Q: The target is chicken TBC1 domain family member 23 (TBC1D23), or a portion of it: QLPADLRAKVWKIALNVVGKGDSLASWDGCLDLPEQSIIHKDCQELIDRLSVPEDEKSVLLLDIESVITFYCKSRNVKYSSCLGWIHLLRPLVHLRLPRSDLYNCFYAIMNKYIPRDCFLKGRPFHLFRLLLQYHEPELCSFLDTKKMTPDSYALNWLGSLFSYYCSTEVTQAIWDGYLQQA

The starting binder is an antibody Fv: VH: EVQLVQSGAEVKKPGESLKISCKGSGYSFKSYWIAWVRQMPGKGLEWMGMIYPNLEDTWYSPSFQGQVTISADKSITTAYLQWSSLKASDTAMYYCARLDYGEYGYFDYWGQGTLVTVSS VL: DIVMTQTPLSSPVTLGQPASISCRSSQSLVHNEGNTYLSWLQQRPGQPPRLLIYKISNRFSGVPDRFSGSGAGTDFTLKISRVEAEDVGVYYCMQATHLPLTFGGGTKVEIK

Predicted complex (target, then binder):
Amino acid sequence: QLPADLRAKVWKIALNVVGKGDSLASWDGCLDLPEQSIIHKDCQELIDRLSVPEDEKSVLLLDIESVITFYCKSRNVKYSSCLGWIHLLRPLVHLRLPRSDLYNCFYAIMNKYIPRDCFLKGRPFHLFRLLLQYHEPELCSFLDTKKMTPDSYALNWLGSLFSYYCSTEVTQAIWDGYLQQA
Amino acid sequence: EVQLVQSGAEVKKPGESLKISCKGSGYSFKSYWIAWVRQMPGKGLEWMGMIYPNLEDTWYSPSFQGQVTISADKSITTAYLQWSSLKASDTAMYYCARLDYGEYGYFDYWGQGTLVTVSS
Amino acid sequence: DIVMTQTPLSSPVTLGQPASISCRSSQSLVHNEGNTYLSWLQQRPGQPPRLLIYKISNRFSGVPDRFSGSGAGTDFTLKISRVEAEDVGVYYCMQATHLPLTFGGGTKVEIK
């Protein structure tokens, strides 16, 4: 497991974003999407759960909301809470990255590691449950007793790169190994 | 040593399509922006846009948005600048240049240029 | 778009004498993280541009020490302490703090 002070550097290298620079330099800074209140609410909920000094929270909130807003504007994507982007951002926020690095890492994760059809219900999630049942039958049984369908838990896992059901510390440990698989 | 080698000069008619290339070598091609810069005859330099090949993240100058397509093929370490329908006003020298946007904000290596002549 | 204004447009210089080129930006080039991404390029006749100076005052590898850069905020200067014949060409300032990236209009240095 990486030392926390080195994790930010290692992840930027693994995501190949060190040379990318400030992608937000072209953005007008406007937080004016029709769904902006939903974005703000989700970002605020993430920030409220962080153990950081109060004066750092307002800067982080602006950074996170800016990253989501710019991604939606530049990619012509409508934000929705169920996309799980907050869960993707949570492990990155703990790295204390500058806003430009935060955006570049988020973009790289979305581009390279989130499956294109992750948000579609269908046969891939059913097959995922069969594989999970073969490899982790006790976990699969537990999920069944909670009435969780394959498309619900696999979507949350794959859509959030395994962050949704894990603490930040566990997620970062998983990402330490997974992102270095380049 | 870092090299950017561009495709040869082109003579075209208005309305024709064109794709010119910039092959990078001697460095990790996918990890640097490649920019395209236009220089019209007797004029200065204009940034047209750039691509980060690893992520295919592409940025255009507002003046060139919709006018050209910038792309890259990482497998052959080559970036492209493409027109679907050339105009006489596209007559210019076109350079590719490597941009270290993350740390230094500079164009450190330049291609030799591709002269494009569009005449009726 | 950030407008980069260079003066003079042409600088005829006697060999061995100094030359000074000014570049002014329409907005501050200080990035939010503190760096100023102002570069100077040289384009010799018939050649592609080449990098001389980056981040206001740092010489790129292989650039002679007769080239120096200075300035802050919106006002920048390139100086050549003693002009040599090989210094003939057009000099451009360029900013990378803002997108789109923009160049100055150029200053032609020539030997009189």

How does it sit?

A: Every complex here is a model, and every outcome is a prediction from it, not a measurement. Numbering is sequential along each chain.

The heavy-chain CDR loops gather around a target loop running from Asn16 to Asp22, with heavy-chain Leu55 reaching the helical target residues Tyr107, Ala108 and Lys112. Light-chain residues meet target Asp22, Ala25 and Ser26. This design is the first incumbent, the best so far, on which each mutant is built and against which it is judged.

Q: What does heavy-chain p.Asn54Asp do?

A: Asn54 rests against target Asn16. The mutant ranks far worse. It has no reliable placement on the target, so contacts cannot explain why.

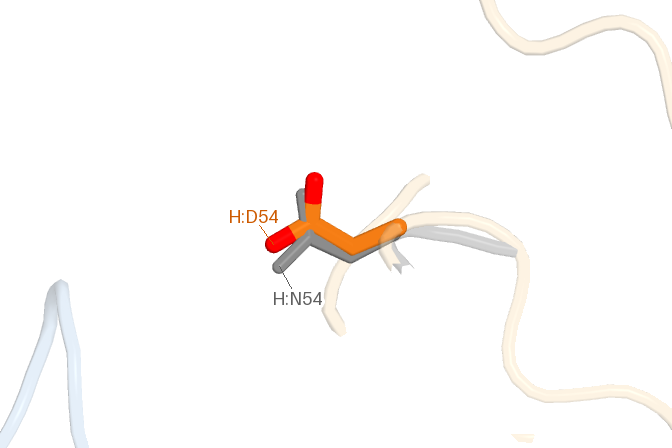
Heavy-chain p.Asn54Asp, old side chain gray and new orange, with the old binder overlaid on the new pose and no target residue (otherwise blue) near enough to draw. These views use one predicted model apiece and draw its polar contacts as dashes; some don't hold up in repeat predictions, and the text doesn't count them.

Q: And heavy-chain p.Lys30Asn?

A: Lys30 only grazes target Asn16, and the substitution is predicted to be tolerated, leaving the incumbent in place. The Asn30 backbone hydrogen-bonds to Asn16, while gains and losses elsewhere may cancel out.

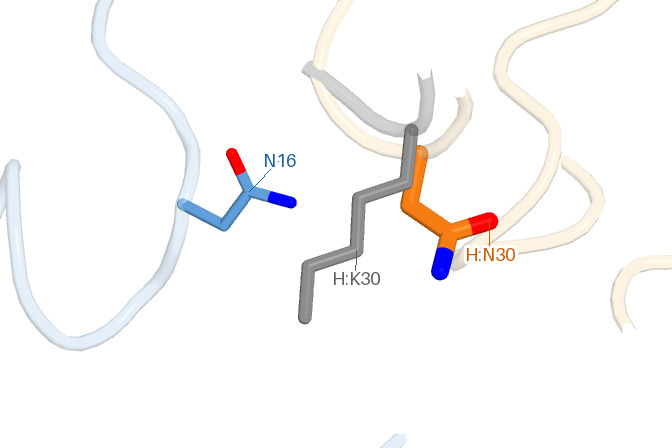
Heavy-chain p.Lys30Asn beside target Asn16.

Q: What about heavy-chain p.Lys30Ser?

A: Replacing the same lysine at the edge of target Asn16, this mutant ranks better and becomes the incumbent. Serine also just brushes Asn16, so the contacts leave the gain unexplained.

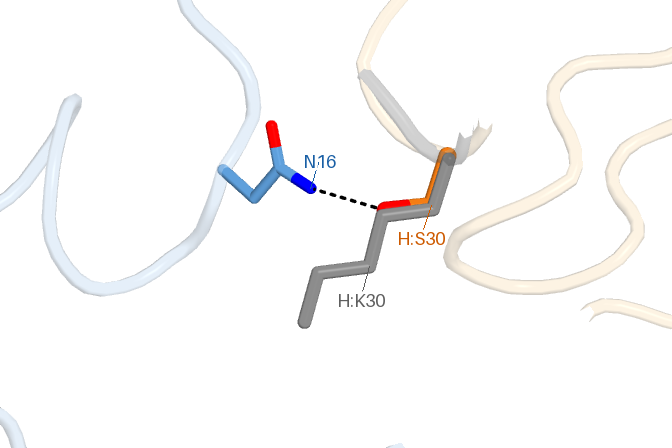
Heavy-chain p.Lys30Ser beside target Asn16.

Q: How does heavy-chain p.Asn54Ser + p.Leu55Phe + p.Tyr101His fare?

A: In the incumbent, Asn54 hydrogen-bonds to the target backbone at Leu15 and Asn16. Leu55 touches target Tyr107, Ala108, Asn111 and Lys112, and Tyr101 lies along target Lys20, Gly21 and Asp22. The modelled interface deteriorates sharply, with no dependable pose and no way to single out one substitution.

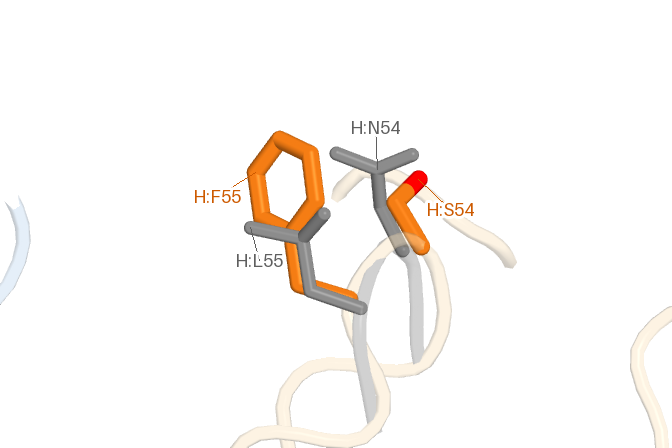
Heavy-chain p.Asn54Ser + p.Leu55Phe, old binder overlaid on the new pose, with no target residue within drawing range.

Q: And heavy-chain p.Tyr52Ala + p.Asn54Gln + light-chain p.Leu99Met?

A: Tyr52 hydrogen-bonds to the backbone of target Asn16 and leans on Gly19 and Lys20. Asn54 holds the same stretch of backbone, and Leu99 covers target Ala25 and Ser26. Predicted affinity decreases greatly, and the placement is uncertain. Losing the tyrosine ring may contribute, but that change is not isolated.

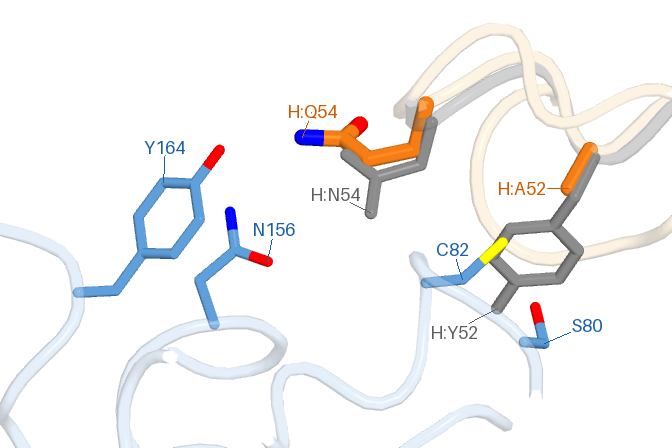
Heavy-chain p.Tyr52Ala + p.Asn54Gln, overlaid in the new pose, with target Ser80, Cys82, Asn156 and Tyr164.

Q: What of heavy-chain p.Ser31His + p.Asn54Ser + light-chain p.Leu99Trp?

A: Ser31 and Asn54 both hydrogen-bond to target Asn16, while Leu99 meets target Ala25 and Ser26. The combination is predicted to be very damaging and yields no trustworthy pose. Crowding by larger side chains or lost hydrogen bonds could be responsible.

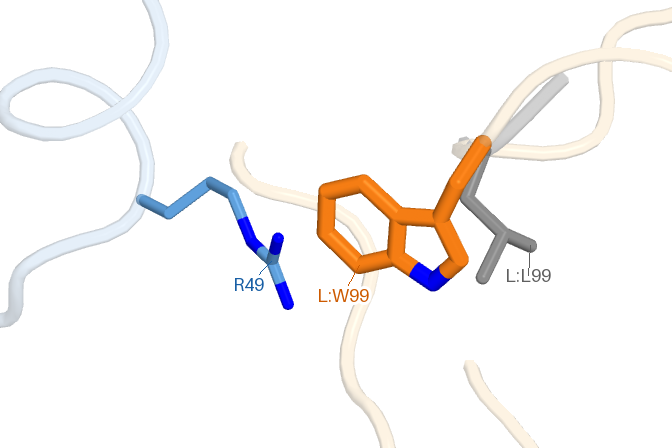
Light-chain p.Leu99Trp, overlaid in the new pose, with target Arg49.

Q: What happens with heavy-chain p.Asn54Asp + p.Leu55Phe + p.Trp59Arg?

A: Asn54 bonds to the backbone of target Leu15 and Asn16, Leu55 lies on the helical patch around target Tyr107, and Trp59 touches target Ser23. The modelled interface improves greatly, and all three substitutions are carried forward.

Asp54 hydrogen-bonds to target Asn16 and forms a salt bridge with Lys112. Phe55 keeps the helical patch and also reaches target Val17 and Lys20. Arg59 sits near target Lys20, a potentially repulsive pairing. The salt bridge and broader packing plausibly help. Yet Asp54 alone and Phe55 in other company both rank far worse, so the benefit seems to depend on the combination.

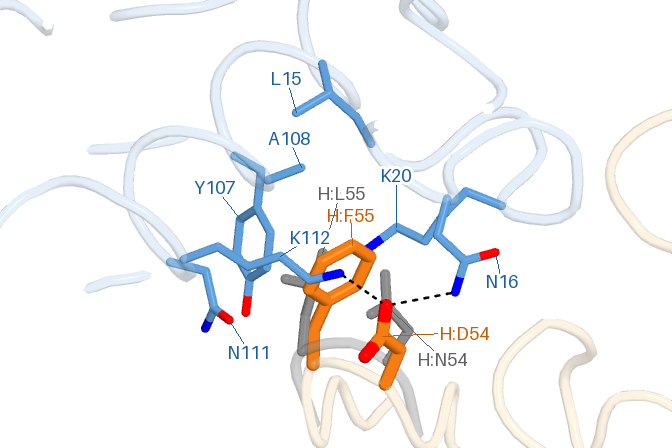
Heavy-chain p.Asn54Asp + p.Leu55Phe among target Leu15, Asn16, Lys20, Tyr107, Ala108, Asn111 and Lys112.

Q: And heavy-chain p.Asp57Phe + light-chain p.Leu99Gly?

A: Asp57 makes a salt bridge with target Lys20 and touches Tyr107, while Leu99 covers target Ala25 and Ser26. This mutant ranks far worse and cannot be placed reliably. Phenylalanine cannot pair with a charge as aspartate does, and glycine has no side chain to pack, so either could matter.

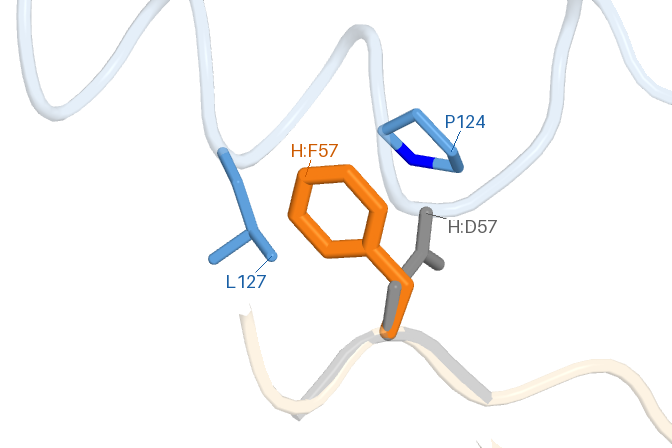
Heavy-chain p.Asp57Phe, overlaid in the new pose, with target Pro124 and Leu127.

Q: How about light-chain p.Leu99Thr?

A: Leu99 contacts target Ala25 and Ser26. Predicted affinity is essentially unchanged, so the incumbent stays. Threonine keeps only Ser26, suggesting that this position can accept a smaller, polar residue.

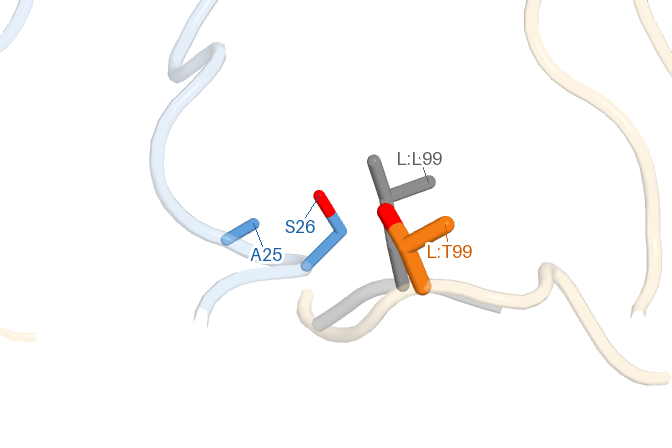
Light-chain p.Leu99Thr with target Ala25 and Ser26.

Q: What does heavy-chain p.Ser30Gln + light-chain p.His31Lys do?

A: The Ser30 backbone hydrogen-bonds to target Asn16, and His31 hydrogen-bonds to and rests against target Asp22. The pair is predicted to be tolerated, without displacing the incumbent. Gln30 keeps the backbone bond and Lys31 forms a salt bridge with Asp22, perhaps trading one polar contact for a comparable one.

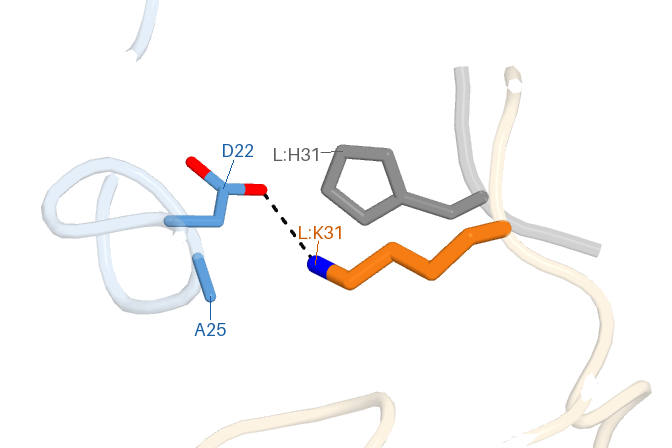
Light-chain p.His31Lys with target Asp22 and Ala25.

Q: And light-chain p.Asn32Lys + p.Leu99Phe?

A: Asn32 scarcely reaches target Arg99, and Leu99 sits on target Ala25 and Ser26. Predicted affinity increases, making this the incumbent. Phe99 covers the same two residues, Lys32 lies near the like-charged Arg99, and heavy-chain Arg59 gains hydrogen bonds to target Ser26 and the Ser23 backbone. The ring may fit these small helical residues better, though neither substitution is assessed alone.

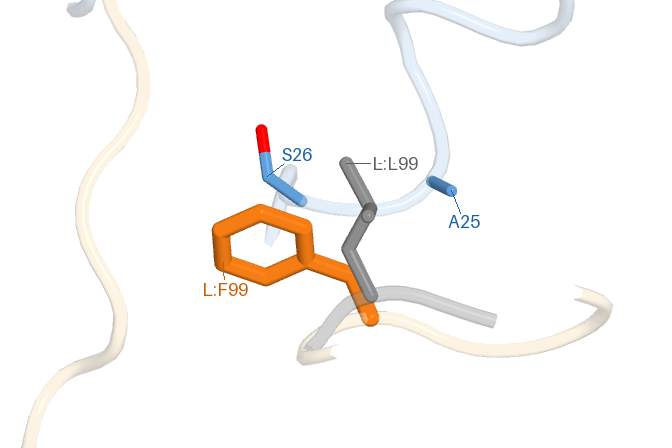
Light-chain p.Leu99Phe with target Ala25 and Ser26.

Q: What about heavy-chain p.Phe55Ser?

A: Phe55 spans target Val17, Lys20, Tyr107, Ala108, Asn111 and Lys112. The modelled interface deteriorates. Serine hydrogen-bonds to Lys20 and retains Tyr107 and Asn111 but loses the rest, and heavy-chain Asp54 loses its bond to target Asn16. A new hydrogen bond apparently cannot replace a ring that bridges loop and helix.

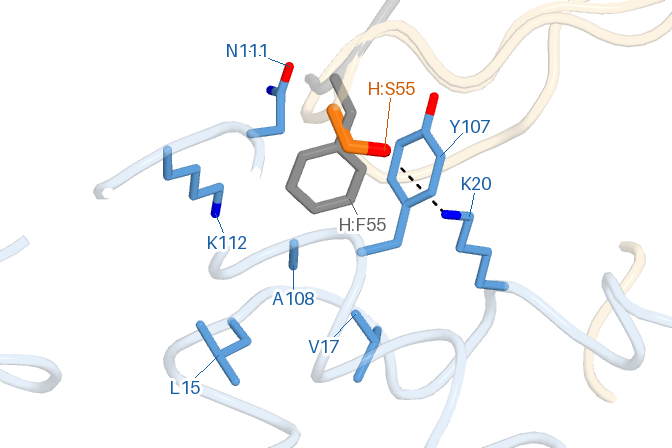
Heavy-chain p.Phe55Ser among target Leu15, Val17, Lys20, Tyr107, Ala108, Asn111 and Lys112.

Q: How does heavy-chain p.Phe55Lys + p.Arg59His + p.Gly102Leu fare?

A: Phe55 makes that bridge, Arg59 bonds to target Ser23 and Ser26, and Gly102 pairs backbone to backbone with target Gly19. The set is predicted to be severely damaging, and no credible pose emerges. Lysine might repel target Lys20 and Lys112, or leucine might crowd the backbone pairing.

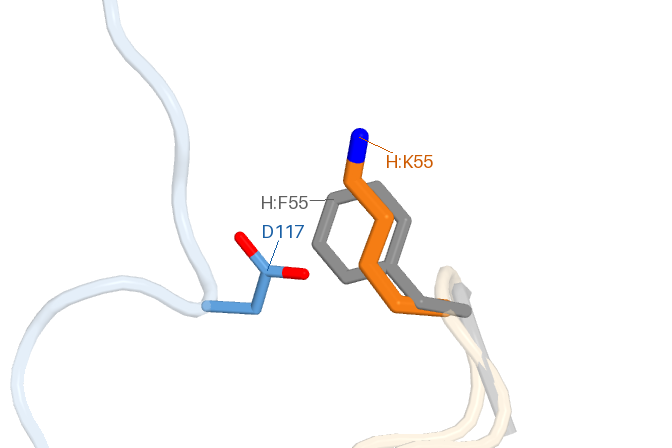
Heavy-chain p.Phe55Lys, overlaid in the new pose, with target Asp117.

Q: And heavy-chain p.Trp33Gln + p.Tyr101Trp + light-chain p.Phe99Thr?

A: Trp33 hydrogen-bonds to the target backbone at Gly19 and Lys20 and presses against Lys20. Tyr101 flanks target Lys20 and Gly21, and Phe99 covers target Ala25 and Ser26. The mutant ranks far worse, with its position unresolved. Disturbing the rings around Lys20 is a plausible cause, but the effects cannot be separated.

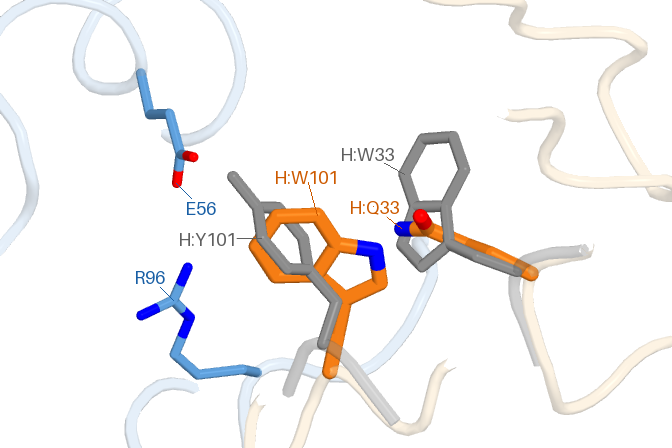
Heavy-chain p.Trp33Gln + p.Tyr101Trp, overlaid in the new pose, with target Glu56 and Arg96.

Q: Which design ranks best overall?

A: The one carrying heavy-chain p.Lys30Ser + p.Asn54Asp + p.Leu55Phe + p.Trp59Arg and light-chain p.Asn32Lys + p.Leu99Phe. It ranks far better than the start, and its interface is predicted with moderate confidence.

Its sequence is: VH: EVQLVQSGAEVKKPGESLKISCKGSGYSFSSYWIAWVRQMPGKGLEWMGMIYPDFEDTRYSPSFQGQVTISADKSITTAYLQWSSLKASDTAMYYCARLDYGEYGYFDYWGQGTLVTVSS VL: DIVMTQTPLSSPVTLGQPASISCRSSQSLVHKEGNTYLSWLQQRPGQPPRLLIYKISNRFSGVPDRFSGSGAGTDFTLKISRVEAEDVGVYYCMQATHFPLTFGGGTKVEIK

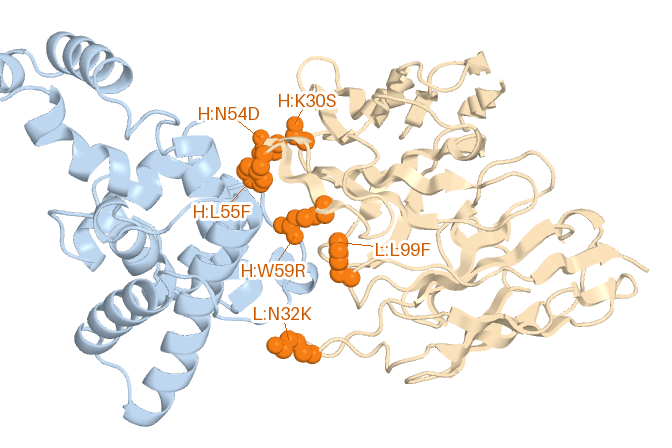
The whole final complex, target pale blue and binder pale orange, with side chains that differ from the start as orange spheres.

Q: What does this target want from a binder?

A: The predictions favor a grip on the target loop from Asn16 to Asp22. Heavy-chain Trp33, Tyr52 and Tyr101 surround target Lys20 with aromatic rings, heavy-chain Asp57 pairs with its charge, and heavy-chain Gly102 meets the loop's backbone. These positions change only in combinations, so their individual importance is inferred.

The models also favor phenylalanine at heavy-chain 55, bridging loop and helix, in company with heavy-chain Asp54 and Arg59. Serine suits heavy-chain 30, a polar partner for target Asp22 suits light-chain 31, and light-chain Phe99 is advantageous alongside Lys32.

They argue against shrinking heavy-chain 55 to serine, introducing heavy-chain Asp54 on its own, and combinations that strip the rings or the acidic partner from around target Lys20.